Mutations in a minibinder designed against the ribosomal processing cysteine protease Prp from Oscillospiraceae

Target sequence: MIKAEFFVTSRQQMVGFHIHGHAGYAAAGEDVICAFVSSAAYMTANTLTEIMGIPAEACAEDGDMLVRINEKDAGRCRELLEGLRLHLLNTEEQYPHYVKVIITEV

Starting binder sequence: SHEGLLQAIEDFASVAELVEDEKEFELFRNTFRNWIRLMRRLADDEILKEFLDKLEEAAEKASREDFADEFRRLVEEYRSQ

Here is the predicted structure of the unmutated complex.
Amino acid sequence: MIKAEFFVTSRQQMVGFHIHGHAGYAAAGEDVICAFVSSAAYMTANTLTEIMGIPAEACAEDGDMLVRINEKDAGRCRELLEGLRLHLLNTEEQYPHYVKVIITEV
Amino acid sequence: SHEGLLQAIEDFASVAELVEDEKEFELFRNTFRNWIRLMRRLADDEILKEFLDKLEEAAEKASREDFADEFRRLVEEYRSQ
């Protein structure tokens, strides 16, 4: 199962995400759900840093991606980060045994 | 530089090669449409062109001919805008 965790502050500002695990939908290299989630997360992270110019702490290894931004920048990033979360929620709705989306207060 | 984003675009477009059923196709299509709309607001035409070019390339490798046709139609939909 892929776990997609979105970080929200007590002031309701989204400040990052952590996506980890494997869907187990198909064999490695052929798992469309893993590829779909991974590529969306990378596009989000690179759009933050390369298009919007937002400083972000990003770590990515096989099956594990963590992105954090400063709370002062959260307002500018809200639409992009909420867009990723909504996208992953739609994936969870179609594939509930393979993807789980949660909010974590930080 | 946009090197990370361009690689991510290529990786996302390549997911089209893994699509094998209508549910997967619908999910891909909806996501692609949302990204194109977002990129029009945030990025330049070169990024949009790269998305369309990479999806067109991936369509040649689709697992089913009907999906290859659908991906080509999706590309044409946004090239004409």

All structures and binding outcomes described here were computed by a predictive model, and none was measured.

The first design carried W35→Q in binder helix 2 and was predicted to bind more weakly than the starting sequence, which remained the reference. W35 had packed against target M43, T44 and L80, whereas glutamine reached only M43. Binder L38 gained contact with L80, but this apparently could not replace a large ring on a mostly nonpolar surface.

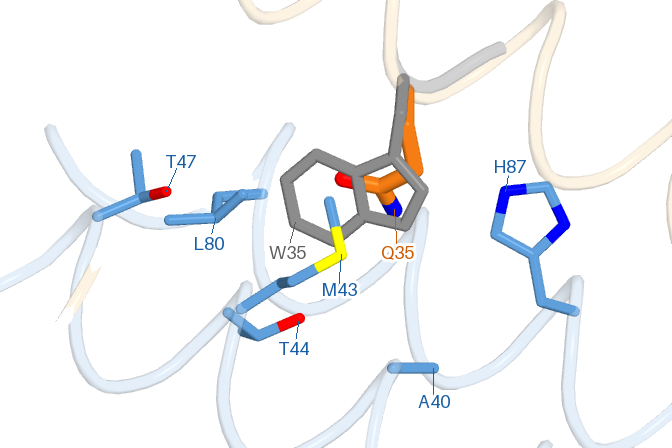
W35→Q near target M43, T44 and L80, with the old side chain in gray, the new one in orange and target residues in blue. Each close-up shows one of several predicted models, with close polar atoms joined by dashes; only those that persist from model to model count as bonds in the text.

With E24→Q, also in helix 2, the modelled interaction became much stronger. Glutamine kept the hydrogen bond to target Y25 and the packing on V32, and added a hydrogen bond to Y95 and contact with F36. Its neutral amide can both donate and accept hydrogen bonds, and probably suited this aromatic patch better than a charged carboxylate. Although binder K23 lost its hydrogen bond to the backbone of target Q94, this design became the reference.

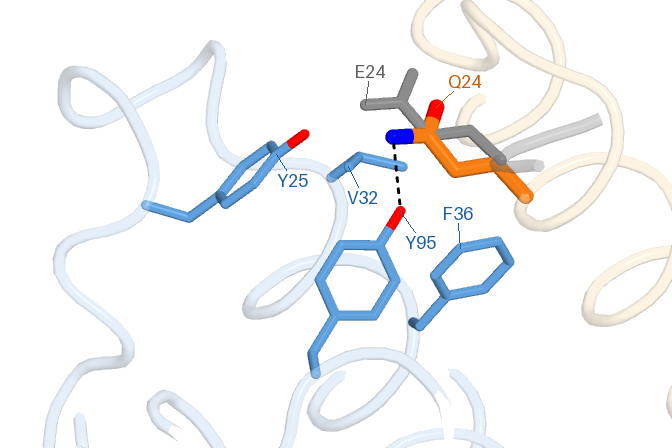
E24→Q among target Y25, V32, F36 and Y95.

A8→V, in helix 1, was predicted to destabilize the complex greatly and was not kept. Valine touched the same target residues as alanine, Y42 and M43, while binder H2 lost contact with target I51. There may have been too little room between the helices for a larger side chain.

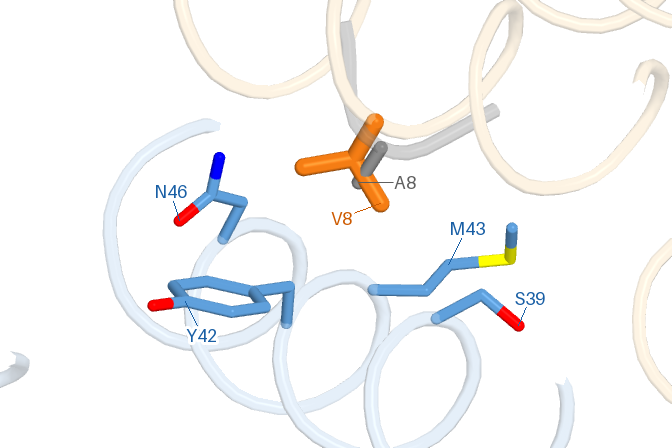
A8→V facing target Y42 and M43.

The design combining I9→V and Q24→D was predicted to bind far more weakly than the reference and was discarded. Binder position 9 only grazed target M43 with either side chain. Aspartate at 24 hydrogen-bonded to target Q94 and Y95 but lost Y25 and V32. Its shorter reach and negative charge were plausible causes, although the two mutations were not separated.

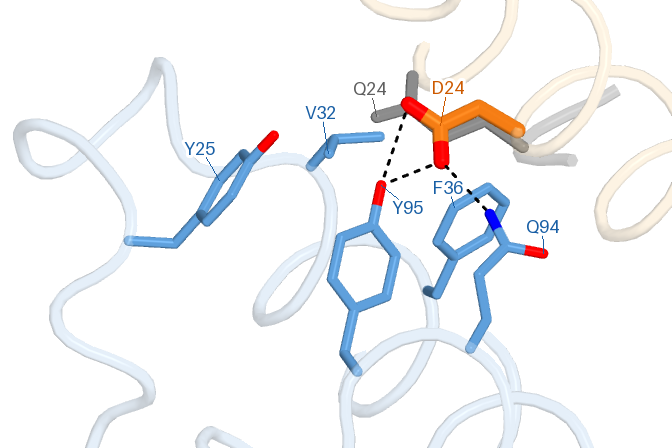
Q24→D with target Y25, V32, F36, Q94 and Y95.

W35→L left the modelled interaction much weaker, and the reference was unchanged. Like glutamine, leucine retained target M43 but lost T44 and L80. Hydrophobicity alone therefore seemed insufficient here, and the breadth of the indole ring probably mattered.

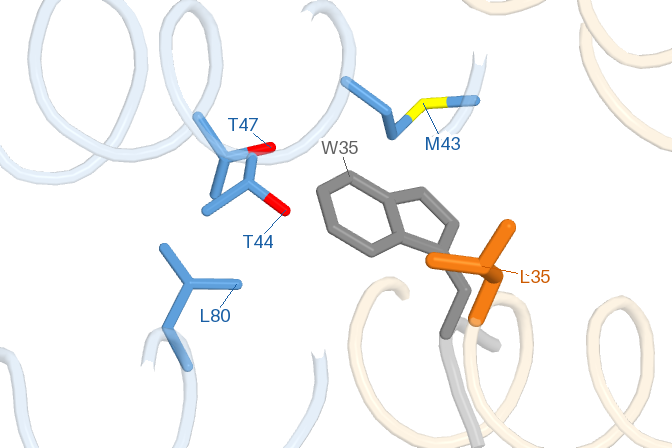
W35→L beside target M43, T44, T47 and L80.

Together, F12→I and L38→Y were predicted to destabilize the complex severely, and neither was retained. Isoleucine at 12, in helix 1, still met target S39 but no longer M43. Tyrosine at 38, in helix 2, contacted target E79 and L80, as leucine had. Either the loss of a flat ring at 12 or the added bulk at 38 could have been responsible.

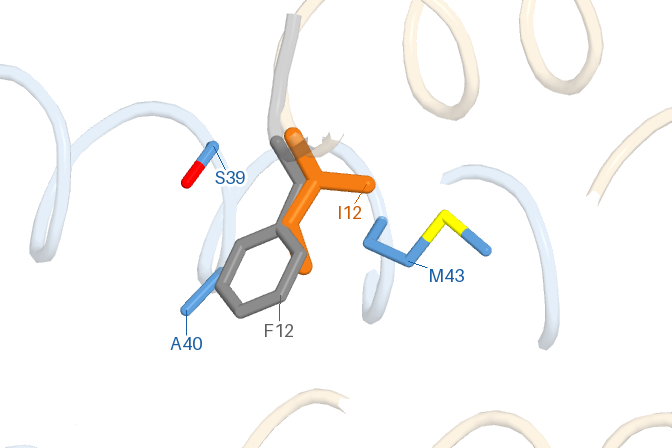
F12→I next to target S39, A40 and M43.

For T31→S in helix 2, tighter binding was predicted, and the mutation entered the reference. Threonine had hydrogen-bonded to and packed against target H87, which serine scarcely touched. Elsewhere, binder I9 gained packing on target M43. Removing a methyl group may have let the helices settle differently, but the local contacts did not explain the gain.

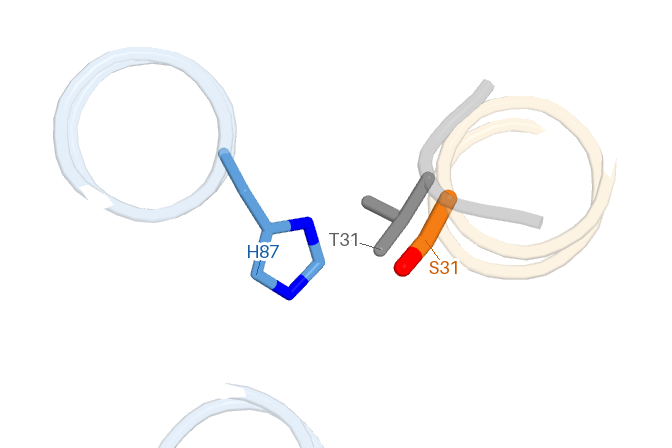
T31→S opposite target H87.

The pair D11→R and M39→L was predicted to stabilize the complex and was carried forward. In helix 1, D11 had only brushed target S39, whereas the longer arginine lay against both S39 and Y42. In helix 2, leucine gave up the methionine's packing on target T47, keeping only marginal contact with it and M43, and binder W35 now reached T47. Neither mutation could be credited individually.

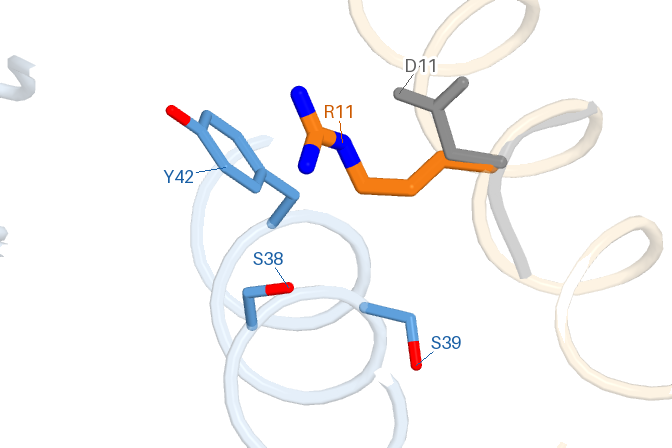
D11→R alongside target S38, S39 and Y42.

The modelled interaction weakened with W35→T, which was dropped. Tryptophan in the reference spanned target M43, T44 and T47, while the small threonine hardly reached M43. Binder F51 also lost M43, and G4 lost its backbone hydrogen bond to target N46, suggesting that the tryptophan supported the surrounding interface as well.

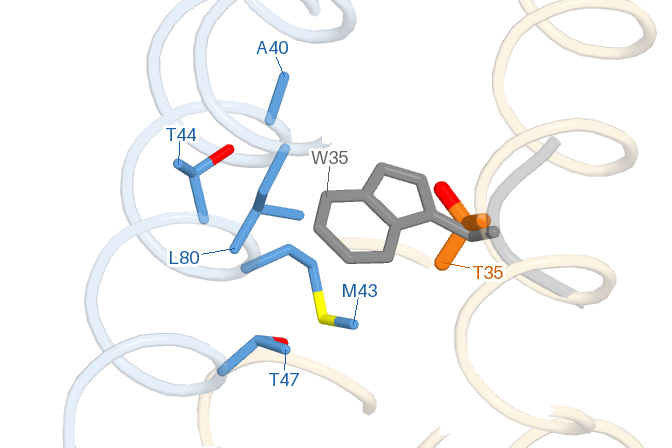
W35→T with target M43, T44, T47 and L80.

L38→N made little difference to predicted binding, so the reference stood. Leucine had rested on target E79, and asparagine instead touched L80, as did binder L42. This position apparently did not require a hydrophobic side chain.

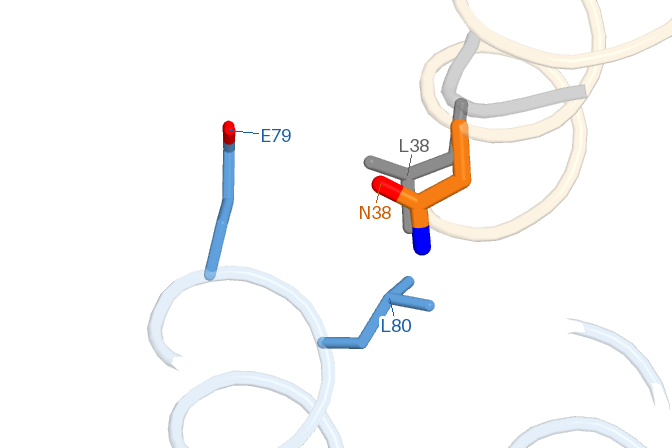
L38→N near target E79 and L80.

A design with S31→T and W35→Y was predicted to bind more weakly and was set aside. Threonine recovered its hydrogen bond and packing with target H87. Tyrosine hydrogen-bonded to the backbone of target A40 and kept M43, but lost T44 and T47, while binder Q24 lost its hydrogen bond to target Y25. Because S31→T reversed an earlier gain, the tyrosine's own contribution was uncertain.

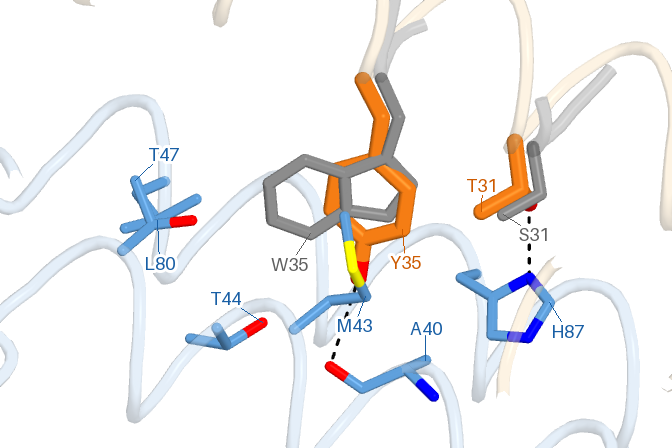
S31→T and W35→Y with target A40, M43, T44, T47 and H87.

After R11→E, the modelled interaction was essentially unchanged, and arginine was kept. Glutamate only skimmed target S39 and Y42, where arginine had packed. Tolerance of the charge reversal suggested that neither the positive charge nor this packing was essential.

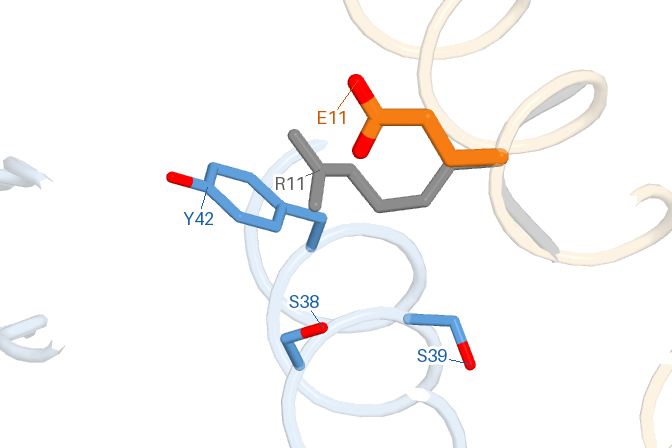
R11→E beside target S38, S39 and Y42.

R41→K, in helix 2, neither stabilized nor destabilized the predicted complex appreciably and was not adopted. Lysine preserved the salt bridge to target E79, and binder R37 formed another with the same residue. Either basic side chain seemed able to serve this carboxylate.

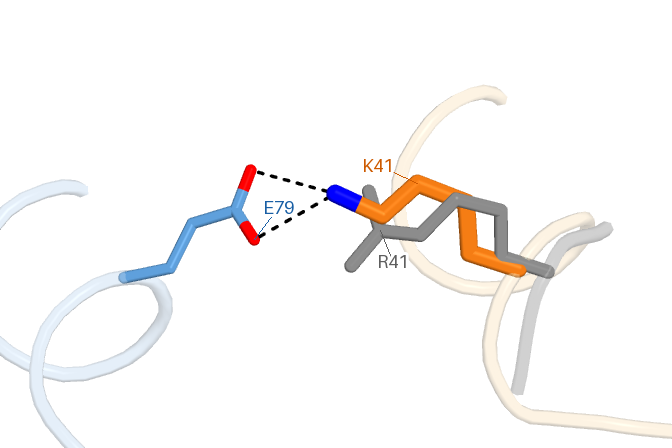
R41→K facing target E79.

Weaker binding was predicted for A8→E combined with I9→V, and the reference was retained. Glutamate still contacted target Y42 and M43, and valine still contacted M43. Along the same helix, however, binder G4 lost its backbone hydrogen bond to target N46, L5 lost M43 and R11 lost S39. A larger residue at 8 may have displaced helix 1, although I9→V could also have contributed.

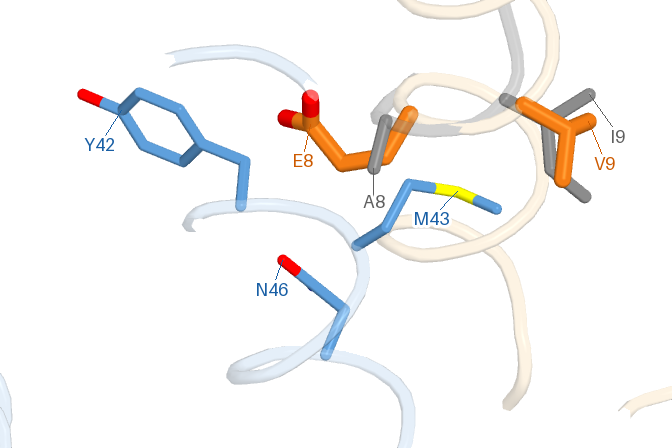
A8→E and I9→V near target Y42, M43 and N46.

H2→N, in the binder's N-terminal loop, left predicted binding about the same and was not carried forward. Histidine had packed on target I51, while asparagine made only glancing contact with E50 and I51. This terminal contact probably contributed little.

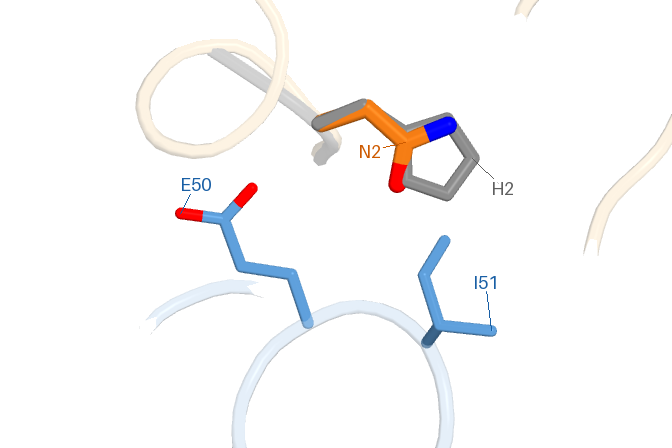
H2→N next to target E50 and I51.

When H2→F was paired with L18→D, the modelled interaction became far weaker, and both were rejected. Phenylalanine kept target I51 and added E50. Aspartate at 18, in helix 1, kept V32 but lost E30, and binder W35 lost target T47. A carboxylate beside the acidic target residues E30 and D31 and the nonpolar V32 was a likely liability, though its effect was not isolated.

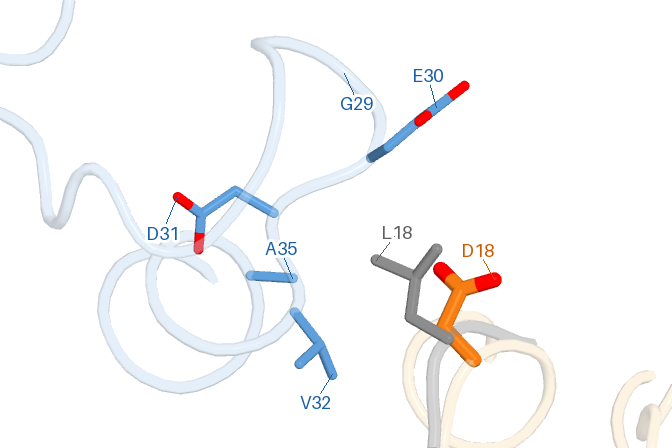
L18→D with target E30, D31, V32 and A35.

Q24→E with W35→Y was predicted to destabilize the complex, leaving the reference in place. Glutamate kept target Y25 and V32 but lost the hydrogen bond to Y95 and the contact with F36. Tyrosine packed on target A40 and M43 without reaching T44 or T47. The result agreed with the earlier preference for glutamine at 24, but again did not reveal the effect of tyrosine alone.

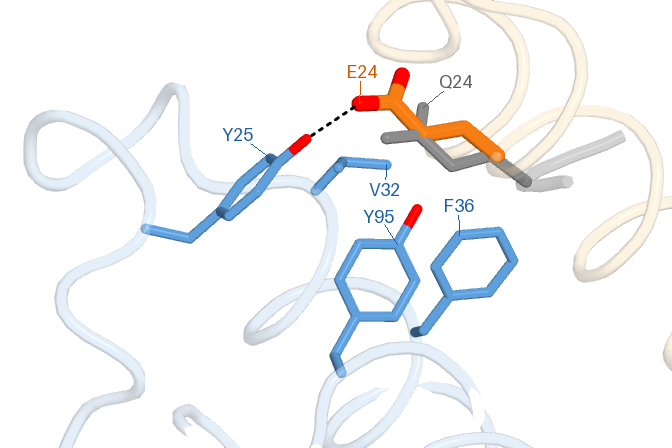
Q24→E among target Y25, V32, F36 and Y95.

The design bearing L18→M and L42→N was predicted to bind about as tightly as the reference and did not replace it. Methionine extended the contacts at 18 from target E30 and V32 to D31 and A35. In helix 2, L42 had lightly touched target T47, I51, M52 and L80, and asparagine grazed only I51 and M52. Both mutations may have been neutral, or their effects may have cancelled.

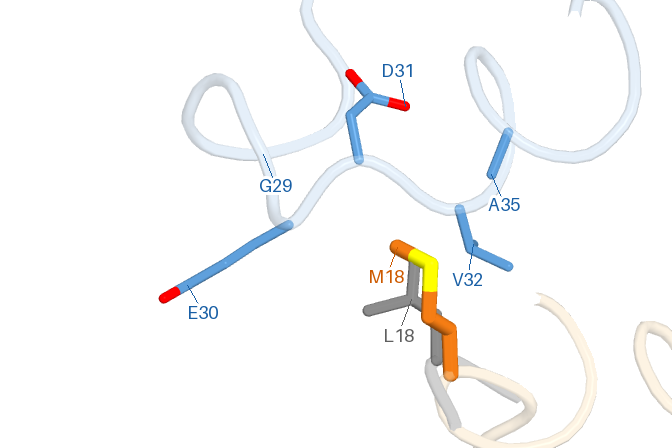
L18→M beside target E30, D31, V32 and A35.

With F12→H the modelled interaction held steady, and phenylalanine was retained. Histidine preserved the packing on target S39 and M43 and added a hydrogen bond to S39. Since isoleucine had lost M43, a flat ring, polar or not, appeared to fit this site.

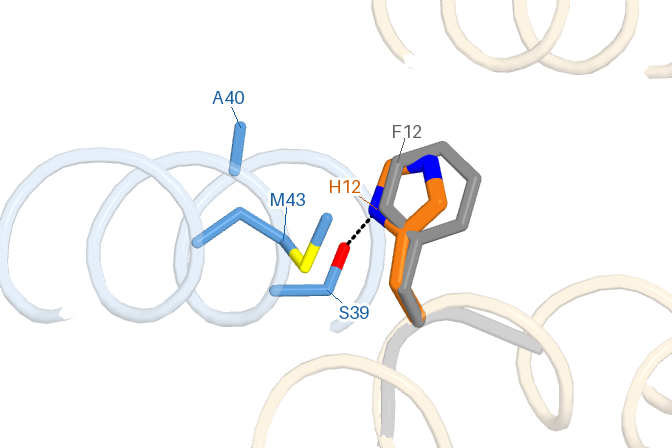
F12→H against target S39, A40 and M43.

The best design overall carried D11→R, E24→Q, T31→S and M39→L. It was predicted to bind much more tightly than the starting sequence, and its interface was modelled with confidence.

Final binder sequence: SHEGLLQAIERFASVAELVEDEKQFELFRNSFRNWIRLLRRLADDEILKEFLDKLEEAAEKASREDFADEFRRLVEEYRSQ

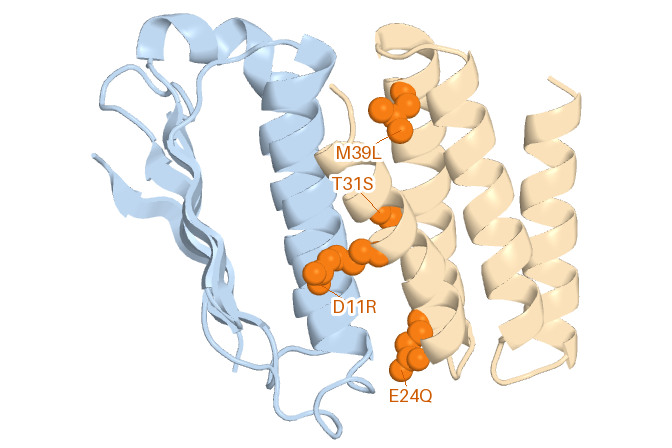
The final complex, with the target in pale blue, the binder in pale orange and side chains that differ from the start as orange spheres.

Overall, the predictions favored a binder that covered the target helix bearing F36 and M43 with closely fitted side chains. The clearest preferences were tryptophan at binder position 35, spanning target M43, T44 and T47; glutamine at 24, hydrogen-bonding to target Y25 and Y95; and a small alanine at 8, against target Y42 and M43. Serine was preferred to threonine at 31. A ring at 12, a nonpolar residue at 18 and a basic residue at 41 were compatible with the interface, and positions 2, 11 and 38 tolerated some substitution. Binder G4, L5, V15, K23, L27, F28 and F51 also contacted the target but were never varied.

The predictions argued against smaller side chains at 35, a larger one at 8 and a negative charge at 24. Isoleucine at 12, aspartate at 18 and tyrosine at 38 were suspect only on the evidence of paired mutations. Added contacts or hydrogen bonds did not by themselves ensure tighter predicted binding.